Engineer: The target is a bacterial PadR transcription regulator's N-terminal domain: MGQRDDQNANLIRGNTELLVLGVLRDGPAYGYSIAREIERRAQGVISLKQGSIYPLLYALEEDGLVSSEWSTPVRGERPRRMYRITESGLADLERRLDLFIRFSNAVRHVVPPLEEGS

The starting 70-residue minibinder is: EKIMTLEEFKKEFREMKKEMYEIIANFASKDPSKISERERRYFADRIANMVNDLYDLIEEYEESQKEAKQ

How does it sit?

Analyst: Its second helix lies across target Y32, Y54, Y58 and W70, reaching R78 and R80 in a loop, while its first touches target K49 and Q50. All structures and outcomes here come from comparing computed predictions, not from measurement. Each round starts from the reference, the best design so far.

Engineer: Binder K2, in the N-terminal loop, has no lasting target contact. Should K2->N count as a gain in binding?

Analyst: No, it is predicted to be neutral. Asparagine stays clear of the target too.

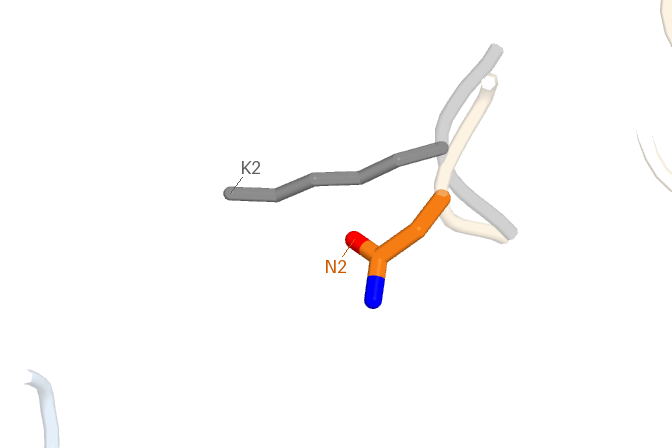
K2->N, with the old side chain gray and the new orange; target residues, blue elsewhere, are too distant to draw. The close-ups each come from a single predicted structure, whose polar contacts are dashed; the description keeps to bonds found in a majority of the models.

Engineer: Binder N52, in helix 2, rests against target R78 and hydrogen-bonds to it and P79's backbone. Would N52->S bind better or worse?

Analyst: Neither; the prediction is about the same. Serine keeps the R78 hydrogen bonds, so the lost packing and P79 bond seem dispensable.

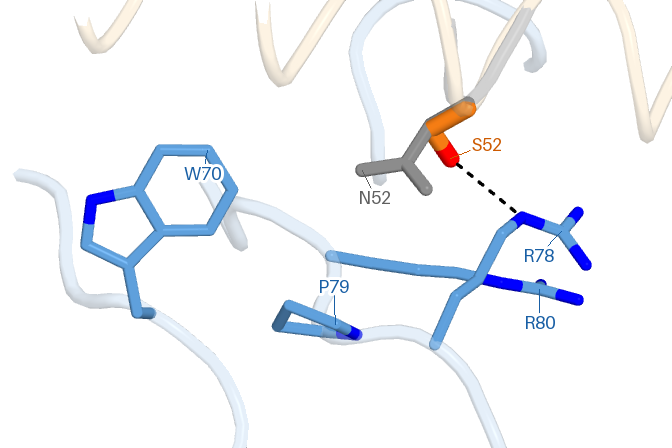
N52->S beside target R78 and P79.

Engineer: Binder N49, midway along helix 2, touches target Y54 and hydrogen-bonds to Y83. Would N49->Q make a poorer binder?

Analyst: No, a better one is predicted, and it becomes the reference. Glutamine keeps both contacts and adds target W70 and R81, probably because its extra methylene extends its reach.

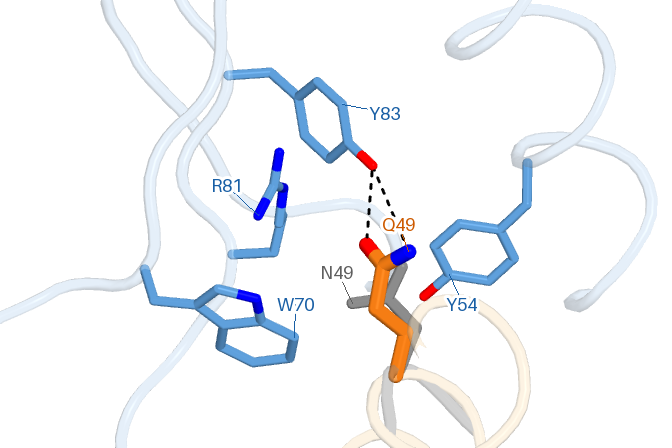
N49->Q among target Y54, W70, R81 and Y83.

Engineer: Binder E60, late in helix 2, hydrogen-bonds to target Y32 and forms a salt bridge with R36. Does E60->Q leave binding intact?

Analyst: No, it impairs predicted binding. The Y32 bond survives, but target R36 loses its bridges to both this position and binder E12. Negative charge seems useful here.

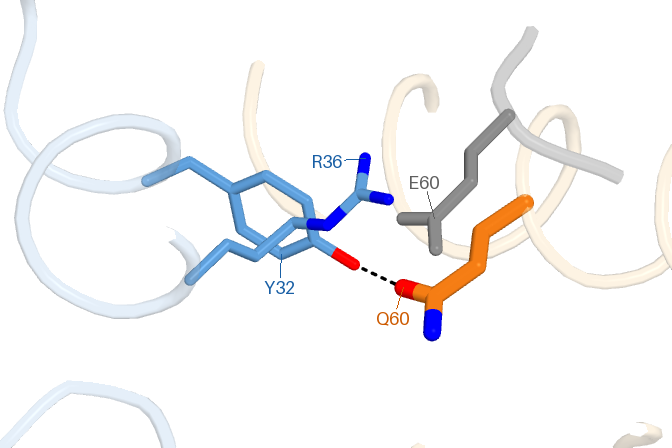
E60->Q near target Y32 and R36.

Engineer: Would E60->D at that same site, plus M20->L at a non-contacting helix 1 position, strengthen the grip?

Analyst: Yes, modelled binding strengthens, making this the reference. D60 hydrogen-bonds to and nestles against target Y32, keeping the charge though showing no R36 bridge here. L20 stays off the target, while binder E19, Q49 and M50 gain packing. The fit may be snugger, but neither edit can take sole credit.

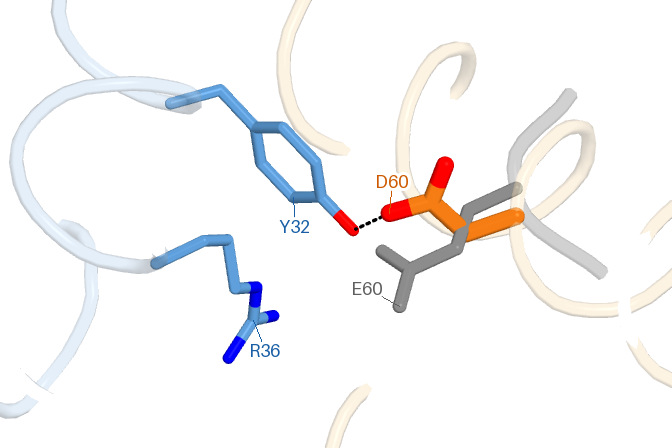
E60->D near target Y32 and R36.

Engineer: In binder helix 2, D56 touches target Y32 and bridges R78 and R80, L57 grazes Y32 and R36, and E59 bridges R78. How does D56->R, L57->I and E59->V together compare?

Analyst: It is predicted to bind far worse, with no reliable placement. Removing two acids and adding arginine beside target arginines plausibly turns attraction into repulsion.

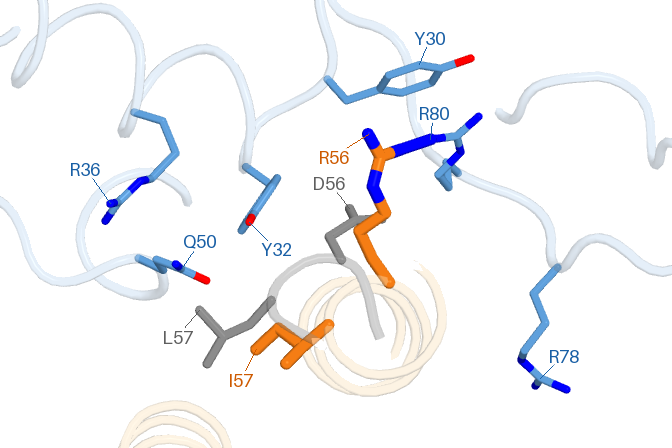
D56->R and L57->I near target Y32, R36, R78 and R80.

Engineer: Binder E19 touches target K49 and hydrogen-bonds to G51's backbone, R38 bonds to target Y58 and E62, and A48 meets W70. Is E19->Q with R38->W and A48->E a gain?

Analyst: No, a large predicted loss, and the docking becomes uncertain. Losing R38's charge or crowding target W70 could be responsible; these edits cannot be separated.

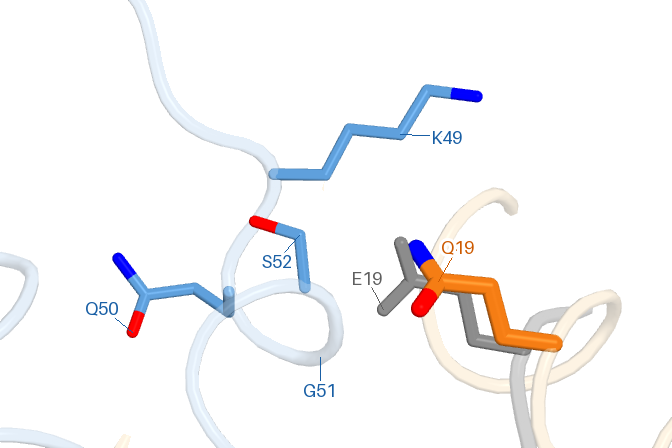
E19->Q near target K49, Q50 and G51.

Engineer: Binder K2 is still away from the target. Would K2->N be better or worse on this reference?

Analyst: About the same is expected. N2 contacts nothing; binder R38's hydrogen bond to target Y58 disappears without apparent cost.

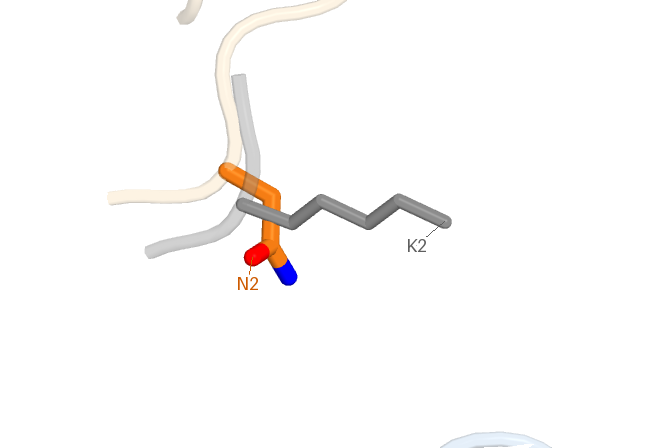
K2->N, with no target residue close enough to draw.

Engineer: Suppose R38->I and L57->A replace the binder's link to target Y58 and E62 and its light touch on Y32 and R36. A poorer binder?

Analyst: Yes, far poorer in the prediction. I38 loses contact, A57 only brushes target Y32, and binder Q49 leaves Y83. The missing salt bridge to target E62 is a likely contributor.

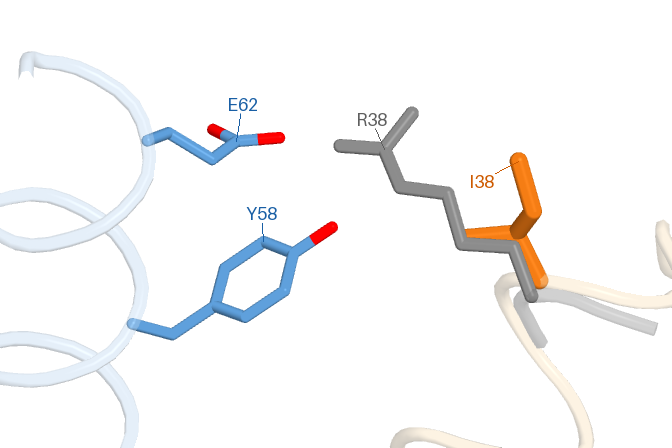
R38->I near target Y58 and E62.

Engineer: Binder D53 sits against target Y32, Q50 and Y54, hydrogen-bonding to the last two. Does D53->F leave binding intact, alongside E19->K by target K49 and L57->H by Y32?

Analyst: No, predicted binding is badly impaired, with no trustworthy arrangement. Phenylalanine cannot supply those hydrogen bonds, and lysine may repel target K49.

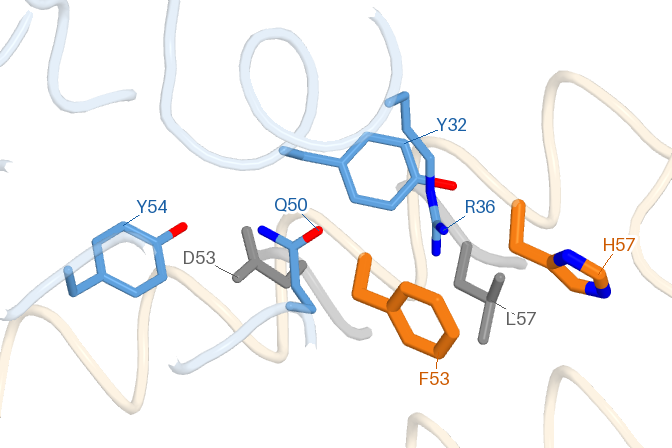
D53->F and L57->H, overlaid on the earlier design's pose, near target Y32, R36, Q50 and Y54.

Engineer: Would D56->L alone, replacing the binder acid that touches target Y32 and bridges R78 and R80, tighten the grip?

Analyst: No, the modelled grip weakens. Leucine lies against target Y32 and R80 but forms neither salt bridge, suggesting packing cannot replace charge here.

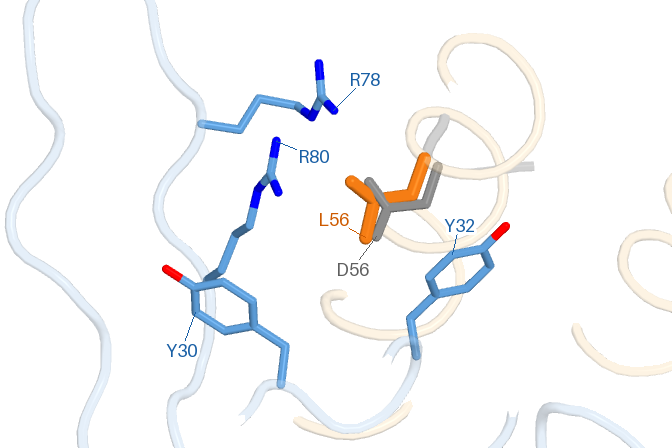
D56->L beside target Y32, R78 and R80.

Engineer: Binder L57 only skims target Y32 and R36. How does L57->V compare?

Analyst: It is predicted to bind comparably, so the reference stays. Valine still grazes target Y32, and binder E19 and R38 shed contacts at no evident cost. This edge seems to tolerate a smaller hydrophobic residue.

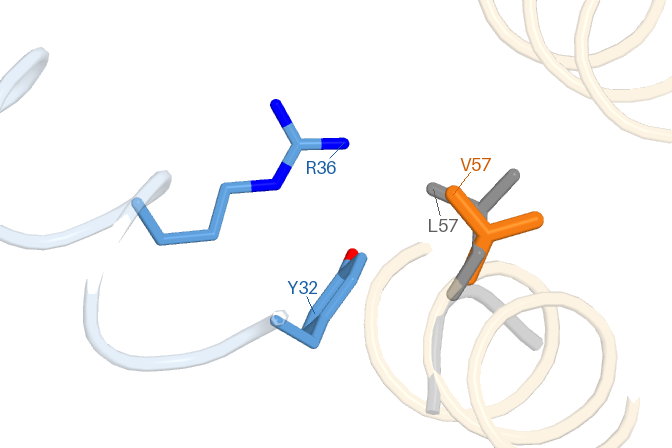
L57->V near target Y32 and R36.

Engineer: Take R38->Y, D53->E and L57->R, where the binder meets target Y58 and E62, Q50 and Y54, and Y32 and R36, respectively. A gain?

Analyst: No, computed binding falls sharply, and no dependable pose emerges. Position 38 loses its charge, glutamate may overshoot D53's hydrogen bonds, and arginine may repel target R36.

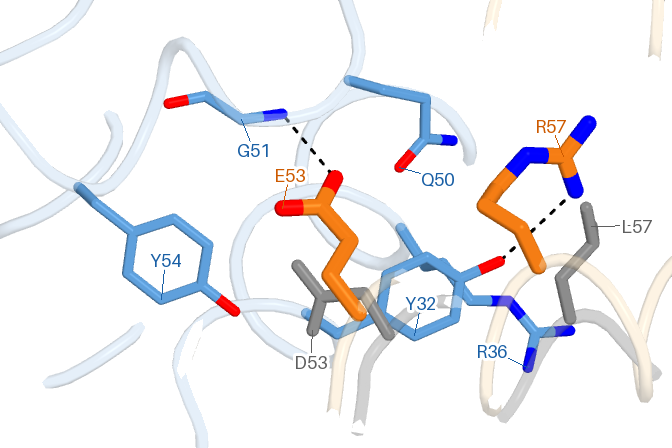
D53->E and L57->R near target Y32, R36, Q50 and Y54.

Engineer: Binder R38 still holds target Y58 and E62, nearby R41 has no stable contact, and L57 skims Y32 and R36. Would R38->K, R41->K and L57->V be better or worse?

Analyst: Better by prediction, and all three enter the reference. K38 keeps the bridge to target E62, V57 still skims its neighbours, and K41 approaches like-charged target R81. Binder D53 loses target Q50. These contacts don't explain the gain, though valine's earlier neutrality hints at the lysines.

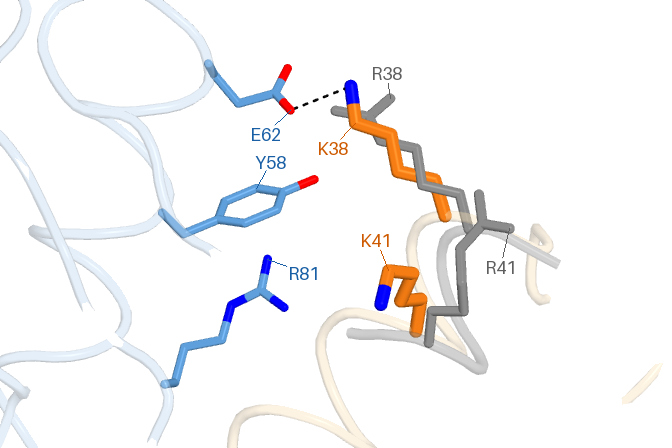
R38->K and R41->K near target Y58, E62 and R81.

Engineer: In binder helix 2, D45 hydrogen-bonds to target W70 and bridges R81, while M50 leans on Y54. Would D45->R with M50->V make it poorer?

Analyst: Yes, predicted to be much poorer. R45 finds target E61 but loses W70 and presses against positive R81, while V50 loses contact. Repulsion and lost packing probably outweigh the new bridge.

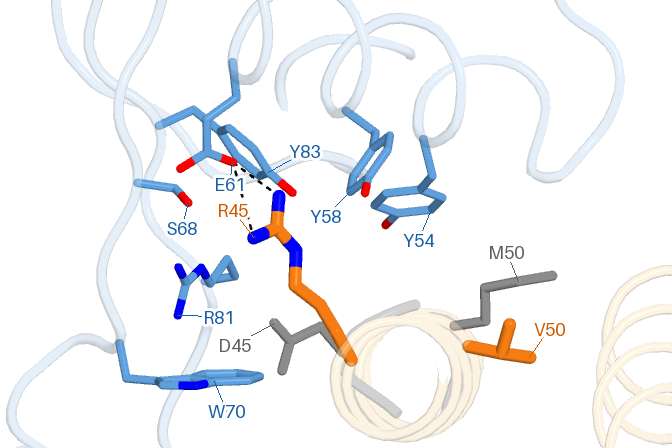
D45->R and M50->V near target Y54, E61, W70 and R81.

Engineer: On the same helix, binder Y42 lies against target Y58, and Y55 against R78. Do Y42->N and Y55->S leave binding intact?

Analyst: No, modelled binding suffers greatly. S55 still touches target R78, but N42 loses Y58, binder K38 loses its bridge, and binder R46 leaves target Y54 and P55. Y42's ring may steady that end, though it is not tested alone.

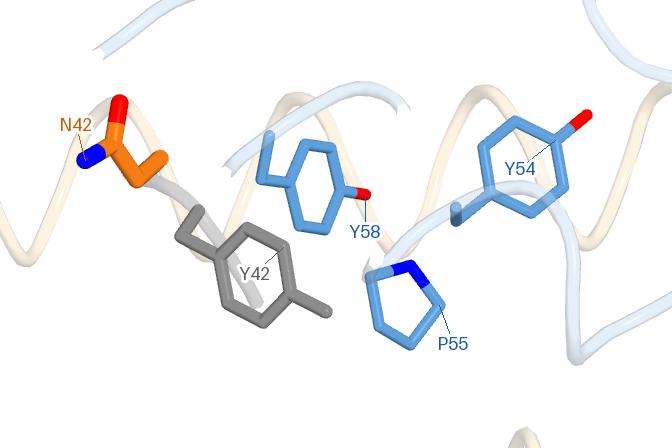
Y42->N near target Y54, P55 and Y58.

Engineer: Binder M16 touches target Q50, R46 covers target Y54 and P55, and the binder's own E62 contacts nothing. Would M16->I, R46->T and E62->K strengthen the grip?

Analyst: Yes, predicted binding strengthens, and these carry forward. I16 keeps target Q50, T46 keeps Y54, and K62 stays away. Binder D53 regains Q50 and D45 packs against R81, although E59 loses its R78 bridge. Smaller side chains may allow closer seating, but no edit is isolated.

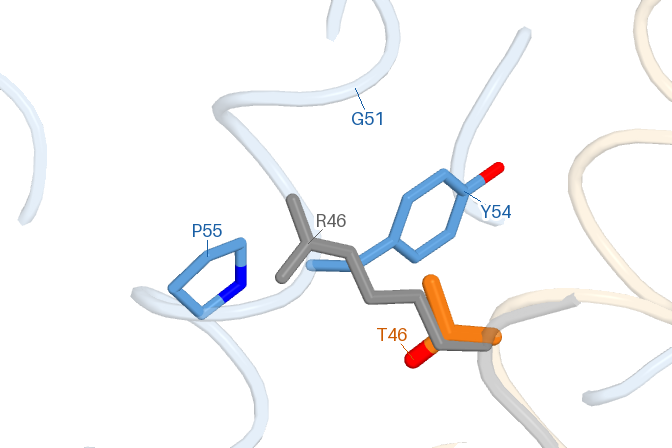
R46->T near target G51, Y54 and P55.

Engineer: Which design is best overall, and what does this target want?

Analyst: That last one, predicted to bind far better than the start: EKIMTLEEFKKEFREIKKELYEIIANFASKDPSKISEKERKYFADTIAQMVNDLYDVIEDYKESQKEAKQ

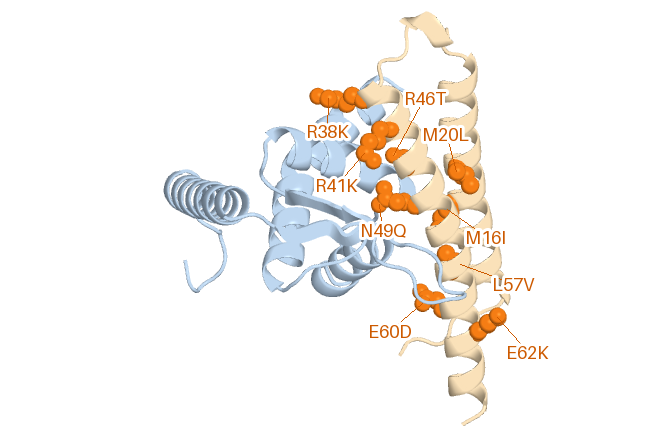
The final complex, target pale blue and binder pale orange, with side chains differing from the start as orange spheres.

The predictions favor acids facing the target's arginines: binder D56 by R78 and R80, and D60 by R36 and Y32. Q49 supplies a long polar side chain reaching target Y54, W70, R81 and Y83.

Combined edits suggest, less certainly, keeping binder D45 by target R81, D53 hydrogen-bonded to Q50 and Y54, a positive residue at 38 for target E62, aromatic Y42 against Y58, and hydrophobic M50 against Y54. Binder positions 2, 52 and 57 tolerate modest changes.

They argue against neutralizing the acids at 56 and 60, placing arginines against the target's own, or stripping the packing from its tyrosines.